Design review of a nanobody against a plasmid stabilization protein

The target was a plasmid stabilization protein from Sphingobacteriaceae, and the sequence used may be only one domain of it. The binder was a nanobody of 124 residues. All structures, contacts and rankings below were computed from structure-based predictions rather than measured, so whether any of these designs really binds is unknown.

Target sequence: MEFEIIWTKKALTTFNDRIEYLQIHFNEKEIFHFTQRVSKTLNTIKYNPLIFRKSQILNNVYNGLIIKQVSVIYRVKDDSNLIELLAFIDNRQKPNKRLS

Starting nanobody sequence: QVQLQESGGGLVQAGDSLRLSCAASGRISIAGAMGWFRQAPGKEREFVAGISLLDGSTHYADFVKGRFTISRDNVKNTVYLQMNSLKPEDTAVYYCAAGETDSGFTREEYLDYWGQGTQVTVSS

Co-folded model of the target and the binder:
Amino acid sequence: MEFEIIWTKKALTTFNDRIEYLQIHFNEKEIFHFTQRVSKTLNTIKYNPLIFRKSQILNNVYNGLIIKQVSVIYRVKDDSNLIELLAFIDNRQKPNKRLS
Amino acid sequence: QVQLQESGGGLVQAGDSLRLSCAASGRISIAGAMGWFRQAPGKEREFVAGISLLDGSTHYADFVKGRFTISRDNVKNTVYLQMNSLKPEDTAVYYCAAGETDSGFTREEYLDYWGQGTQVTVSS
């Protein structure tokens, strides 16, 4: 069954922050690699939304690994076949910075 | 701010082809989408075709039935709508639209930027 992916404003902002980071510190090849990994992970989530680690704190929220340094946090809404992307997070940042 | 400029509209005969172009000035997020909507006189604006900037996937309205093809020029920040086998019922103003994400881009409320529109008229 295929779910529809919806981006929240926070997800877009944190995604764009990561792209900007890559633009400043790396090159177009690294940006391309990252976006390809994002596309692959989102496609996996679309067809198998429960495959990644479930949050122990938030109901129906999952942590999808993009690359070792970056995950996408998403919520599965079974009733409407929707997946909400909540944020892209840096796996090495302090917890309070990731939540703000 | 993103500005969208359509071109390529005009008057043609039924069965003819047209190619619409939409050039974007400014930066749309690579998580975004671009697409085409149309509005015939007295009707609601409706989705025609769209393309995700993230993964390149395309979507078409049912009435297209393989007659139209959306494509993107990665270098020129431009999307195209190739319209073949045009019918009089395709007569409408065609609008280019874009969104900062590819969420729900077949629905106009998810699109953040709109062009001025280009008239397509198909005579029988």

Both chains are numbered sequentially as shown, not by an antibody scheme. In its predicted pose, the starting design sat on the target with its CDR1 and CDR3 loops. In CDR1, S29 hydrogen-bonded to target N16, I30 packed against target F15, I19 and T35, and A31 rested on target W7 and F15. In CDR3, T101 packed against target W7 and L12, D102 hydrogen-bonded to W7, and the S103 side chain hydrogen-bonded to the backbone of W7 while also touching I6. Further along the loop, R107 formed a salt bridge with target E4, and Y110 packed on I6. The site therefore mixed a greasy surface with a few polar anchor points and one acidic residue, E4. Each mutant below was compared in predicted binding with the parent sequence, the best design at that point.

The first mutant carried S29Q in CDR1, at the residue hydrogen-bonded to target N16. It ranked far worse than the parent sequence, which was kept. The model gave no reliable placement for Q29, so its contacts cannot be read. Glutamine is also polar but considerably larger, and the likely problem was fitting that bulk where serine had been.

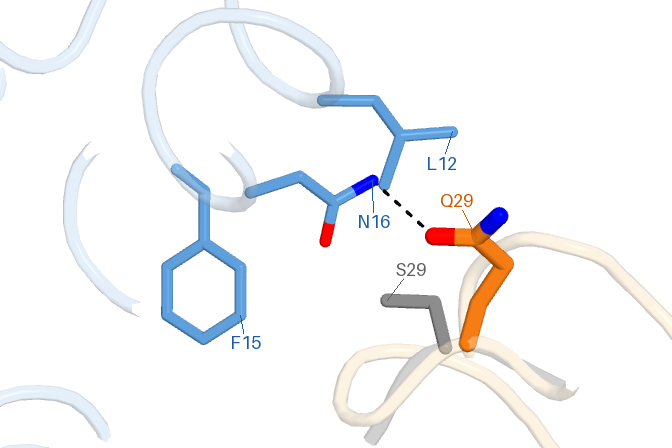
S29Q in CDR1, with the old side chain in gray, the new one in orange and target residues L12, F15 and N16 in blue. Here and below, any dashes link polar atoms that lie close in one sampled model; the text follows the consensus of the predictions, so the two can differ.

Next came G104R in CDR3. G104 had no side chain to offer and only grazed target E4 and I6. This mutant ranked far better, and it became the new parent sequence. R104 packed against E4 and I6 and formed a salt bridge with E4, while R107 gave up its own salt bridge to E4 and Y110 lost its contact with I6. Opposite charges probably account for much of the gain, with the long arginine now meeting the acidic residue from position 104.

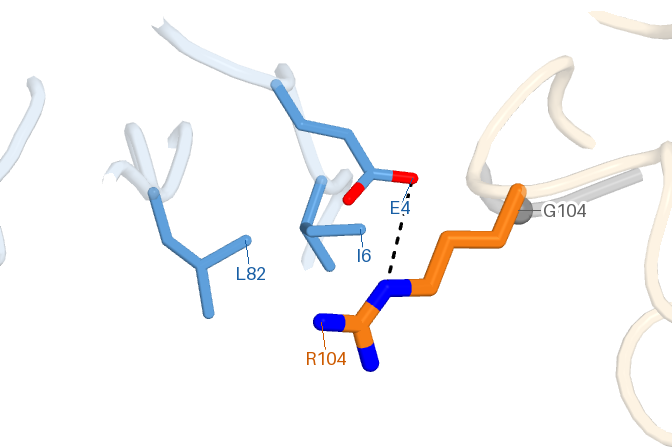
G104R in CDR3, shown with target residues E4, I6 and L82.

The double mutant S29H+R104H placed histidine at both positions, replacing the serine bonded to N16 and the arginine paired with E4. It ranked far worse, and the parent sequence stood. Neither histidine was placed with confidence. Histidine is bulkier than serine and a weaker positive charge than arginine, so either substitution could have contributed, and the pair does not separate them.

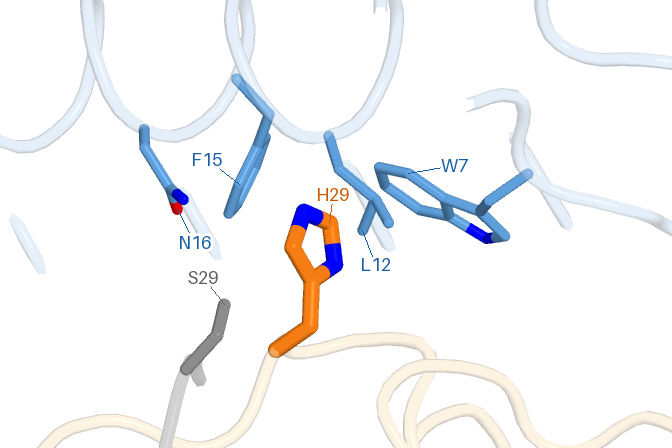
S29H in CDR1, shown with target residues W7, L12, F15 and N16.

L54G+T101N changed two loops at once. L54, in CDR2, packed against target V38, and T101, in CDR3, packed against W7 and L12. Predicted binding ranked far worse, so neither substitution was carried forward. The pose was too uncertain to show what G54 or N101 did. Glycine removes the whole leucine side chain, which plausibly cost greasy contact, but the share due to T101N is unknown.

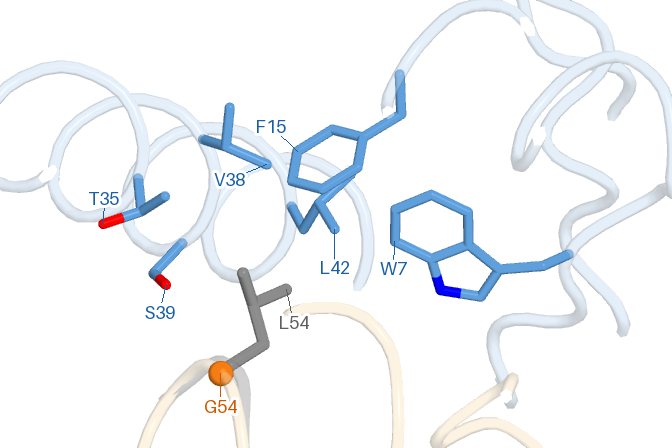
L54G in CDR2, laid onto the parent pose, with target residues W7, F15, T35, V38, S39 and L42.

D102F replaced the CDR3 aspartate that hydrogen-bonded to target W7. The mutant ranked far worse and was dropped. F102 did pack against W7, and in CDR2 L54 gained a contact with S39 while D55 hydrogen-bonded to S39. Phenylalanine cannot make the side-chain hydrogen bond that aspartate can, and the added aromatic contact apparently did not make up for it.

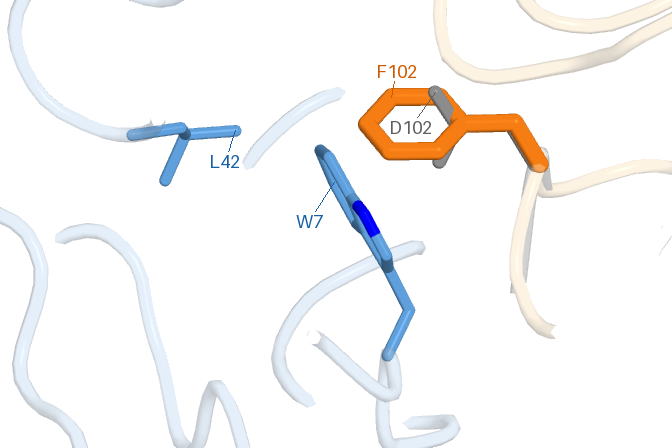
D102F in CDR3, shown with target residues W7 and L42.

R104D went to the position that held the salt bridge with target E4 and the packing on E4 and I6. Against the parent sequence it ranked far worse, and the arginine stayed. D104 had no dependable position in the model. The simplest inference is charge: an acidic side chain near acidic E4 should repel where arginine attracted.

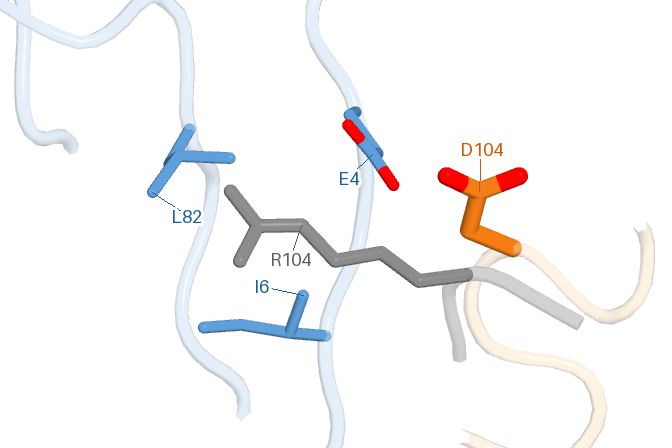
R104D in CDR3, shown with target residues E4, I6 and L82.

In D102E+S103Y, two neighbouring CDR3 residues changed together. D102 hydrogen-bonded to W7, while S103 bonded through its side chain to the W7 backbone and packed on I6. The result ranked far worse, leaving the parent sequence in place. Neither new residue could be located with confidence. Both side chains are larger than the ones they replaced, which may have crowded the loop, though the two effects cannot be told apart.

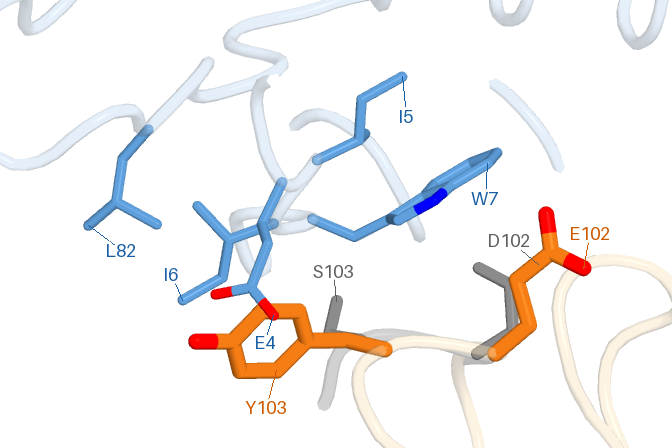
D102E and S103Y in CDR3, shown with target residues E4, I5, I6, W7 and L82.

I30Y+R104S paired a CDR1 substitution with one in CDR3. I30 packed against F15, I19 and T35, and R104 held E4 by charge and by packing. This mutant ranked about level with the parent sequence, which was retained. Y30 kept all three of the isoleucine's contacts, added I31 and hydrogen-bonded to target E28. S104 kept only a hydrogen bond to E4, and the backbone of L54 gained one to S39. The extra contacts of the tyrosine may have offset the lost salt bridge, but neither substitution was tested alone.

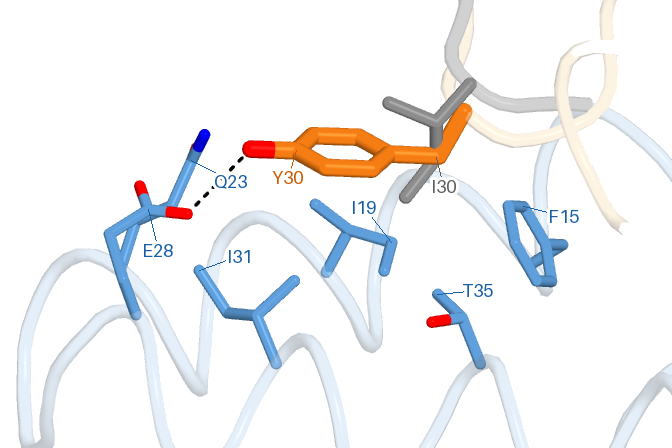
I30Y in CDR1, shown with target residues F15, I19, Q23, E28, I31 and T35.

S29L returned to the CDR1 serine and its hydrogen bond to target N16. The mutant ranked worse, a plain loss rather than a large one, and S29 was kept. L29 made no lasting contact with the target. Leucine cannot hydrogen-bond through its side chain, so the bond to N16 was lost with nothing visible in its place.

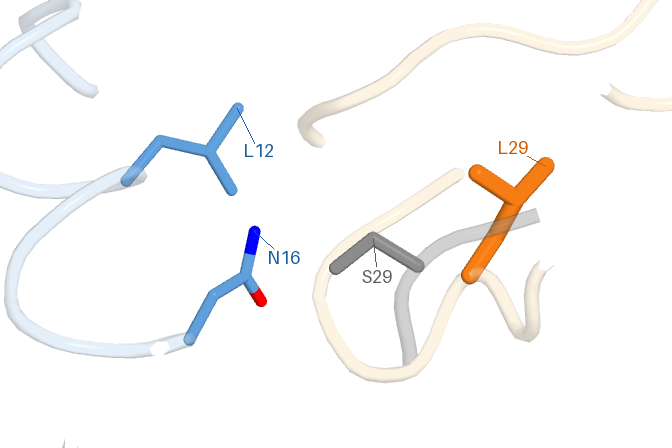
S29L in CDR1, shown with target residues L12 and N16.

R27I+S29L combined that same leucine with a second CDR1 substitution. R27 only skimmed target Q23, and S29 again held N16. The pair ranked far worse, and the parent sequence was unchanged. No trustworthy placement emerged for either residue. Losing the serine's hydrogen bond fits the direction of the result, but the contacts do not show what R27I added.

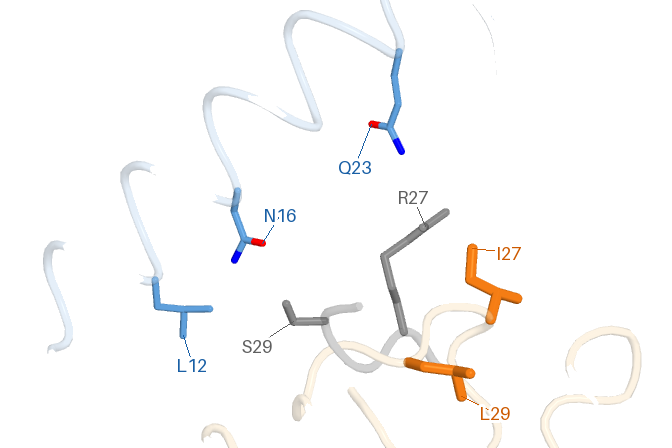
R27I and S29L in CDR1, laid onto the parent pose, with target residues L12, N16 and Q23.

L54V was a small trim in CDR2, at the leucine packed against target V38. It ranked far worse, and the leucine remained. V54 came only marginally close to W7, S39 and L42, and the hydrogen bond between S29 and N16 disappeared as well. Valine is shorter than leucine and probably could not fill the same space.

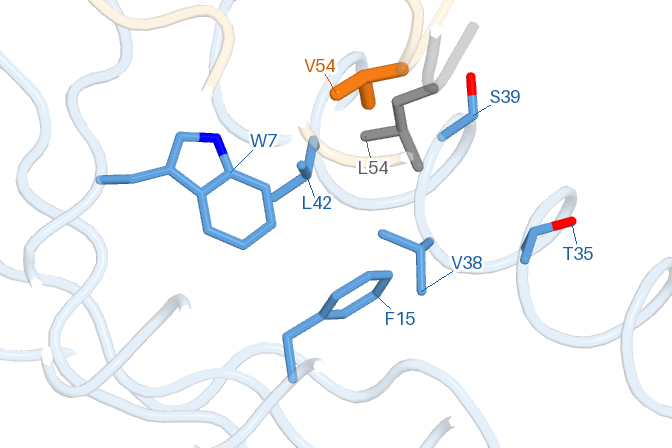
L54V in CDR2, shown with target residues W7, F15, T35, V38, S39 and L42.

R27S+S103G touched CDR1 and CDR3. R27 had its slight contact with Q23, and S103 had its hydrogen bond to the W7 backbone and its packing on I6. The mutant ranked far worse and was set aside. S27 held no stable contact, G103 lay only loosely near I5, I6 and W7, and E100 newly packed on L12. Glycine has no side chain with which to keep the serine's hydrogen bond, a likely cost, although R27S was not separated from it.

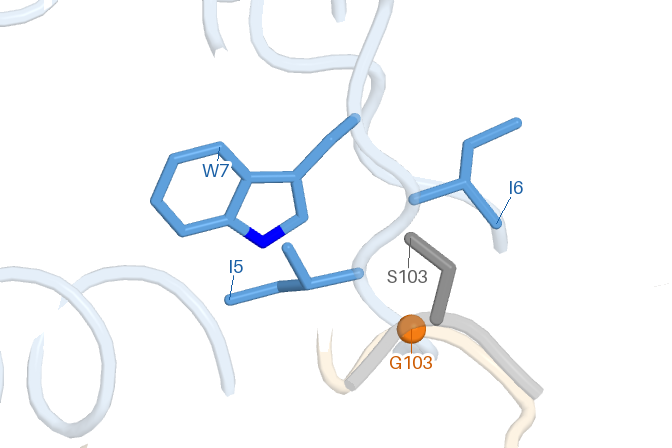
S103G in CDR3, shown with target residues I5, I6 and W7.

L54V+S103Y joined the CDR2 valine to a CDR3 tyrosine, at the positions that packed on V38 and bonded to the W7 backbone. It ranked far worse, so the parent sequence held. Neither side chain was modelled with confidence. L54V had ranked far worse alone, which may be enough to explain this result; the tyrosine's share stays open.

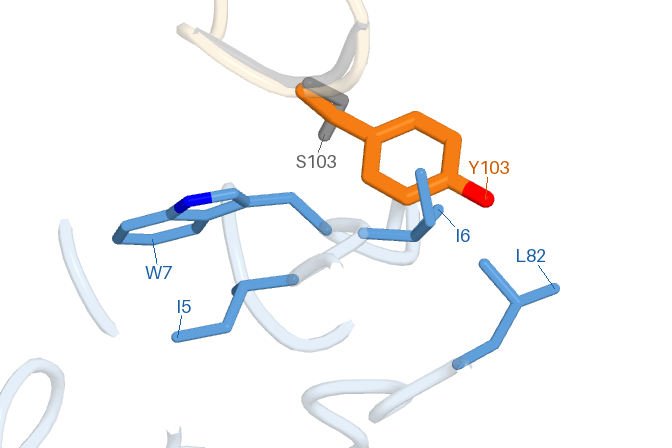
S103Y in CDR3, laid onto the parent pose, with target residues I5, I6, W7 and L82.

L54T+S103G altered the same two positions, with the same parent contacts to V38, I6 and W7. Once more the mutant ranked far worse, and nothing was carried forward. The pose was again unreliable at both sites. Threonine is smaller and more polar than leucine, and glycine lacks the serine's hydroxyl, so both changes could have hurt.

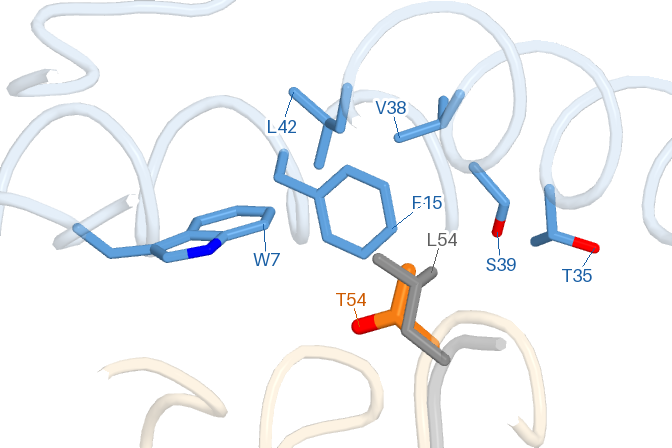
L54T in CDR2, shown with target residues W7, F15, T35, V38, S39 and L42.

I30L+R104E changed the CDR1 isoleucine on F15, I19 and T35 together with the CDR3 arginine on E4 and I6. It ranked far worse, and both original residues stayed. L30 kept the isoleucine's three contacts. E104 packed on E4 but set two negative charges close together, while D102 and S103 lost their contacts with W7 and I6. CDR2 moved closer to S39 through L54 and D55. Charge repulsion at E4 is the likelier cause, though the pair does not prove it.

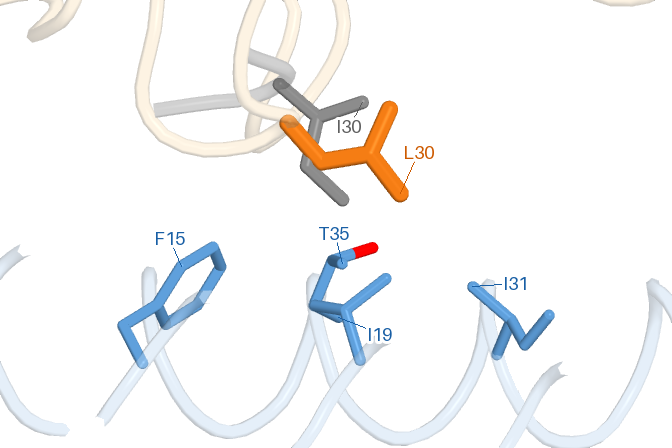
I30L in CDR1, shown with target residues F15, I19, I31 and T35.

L53F+E108P changed one residue in CDR2 and one in CDR3, neither of which had a stable contact with the target. The mutant ranked better, and both substitutions entered the parent sequence. F53 and P108 still made no steady contact themselves, while neighbouring L54 gained packing on S39. That small change hardly explains the improvement, and credit cannot be divided between the two.

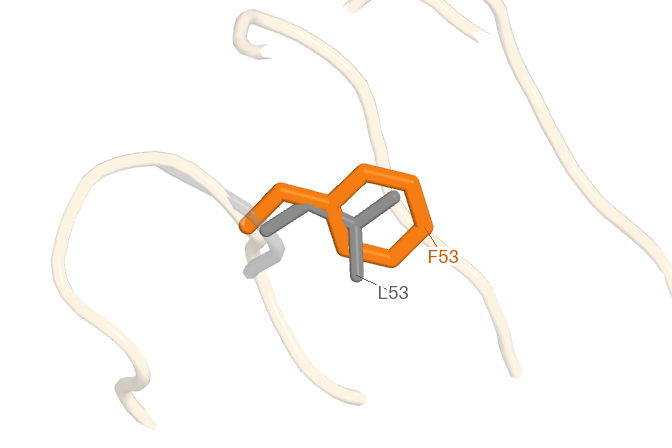
L53F in CDR2, where no target residue is close enough to be drawn.

S103W was made in this updated parent, where S103 still bonded to the W7 backbone and packed on I6. It ranked far worse and was not adopted. W103 packed on I5 and I6 and hydrogen-bonded to the I5 backbone. L54 gained packing on F15 and a hydrogen bond from its own backbone to T35, and D55 hydrogen-bonded to S39, but D102 lost its bond to W7. The much larger tryptophan probably disturbed the loop around it, costing more than its new contacts returned.

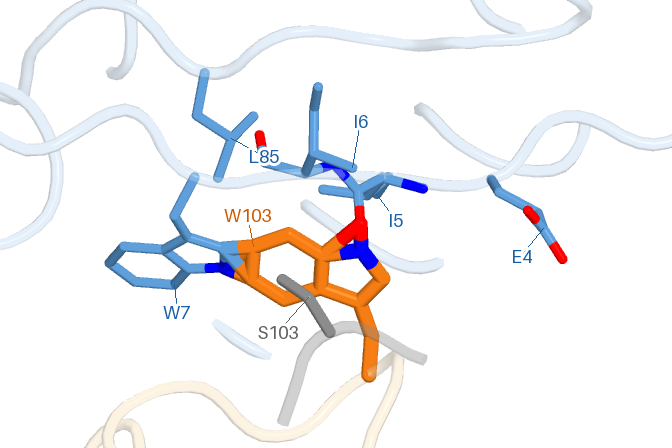
S103W in CDR3, with the old binder laid onto the new pose and target residues E4, I5, I6, W7 and L85.

The overall best was therefore the starting design with G104R+L53F+E108P, which ranked far better than the start in predicted binding, with a confidently predicted interface.

Final nanobody sequence: QVQLQESGGGLVQAGDSLRLSCAASGRISIAGAMGWFRQAPGKEREFVAGISFLDGSTHYADFVKGRFTISRDNVKNTVYLQMNSLKPEDTAVYYCAAGETDSRFTRPEYLDYWGQGTQVTVSS

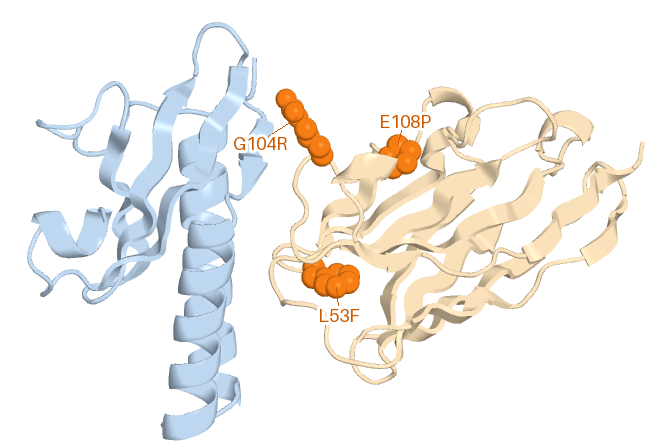
The whole final complex, with the target in pale blue, the binder in pale orange and the side chains changed from the start as orange spheres.

For this target, the predictions favor a positively charged, long side chain at binder position 104, facing target E4. Arginine gave the clearest gain, and aspartate there ranked far worse; serine was tolerated only alongside I30Y. Position 29 favors a small polar residue near N16, since glutamine and leucine both ranked lower on their own. Position 54 favors leucine, now packed on T35, V38 and S39, and even valine was a large loss. At 102, aspartate is worth keeping for its hydrogen bond to W7. At 103, serine is the safest choice: tryptophan failed to match it alone, while tyrosine and glycine ranked lower only in combinations. Position 30 favors a greasy side chain against F15, I19 and T35, and tyrosine may be acceptable, though it was seen only in a pair. T101 and A31 also pack on W7, but T101 was changed only once, with L54G, and A31 never was. The gain from L53F+E108P remains unexplained and is best kept as a pair. Above all, the predictions advise against acidic residues facing E4, and against bulk near W7 that displaces its hydrogen bonds.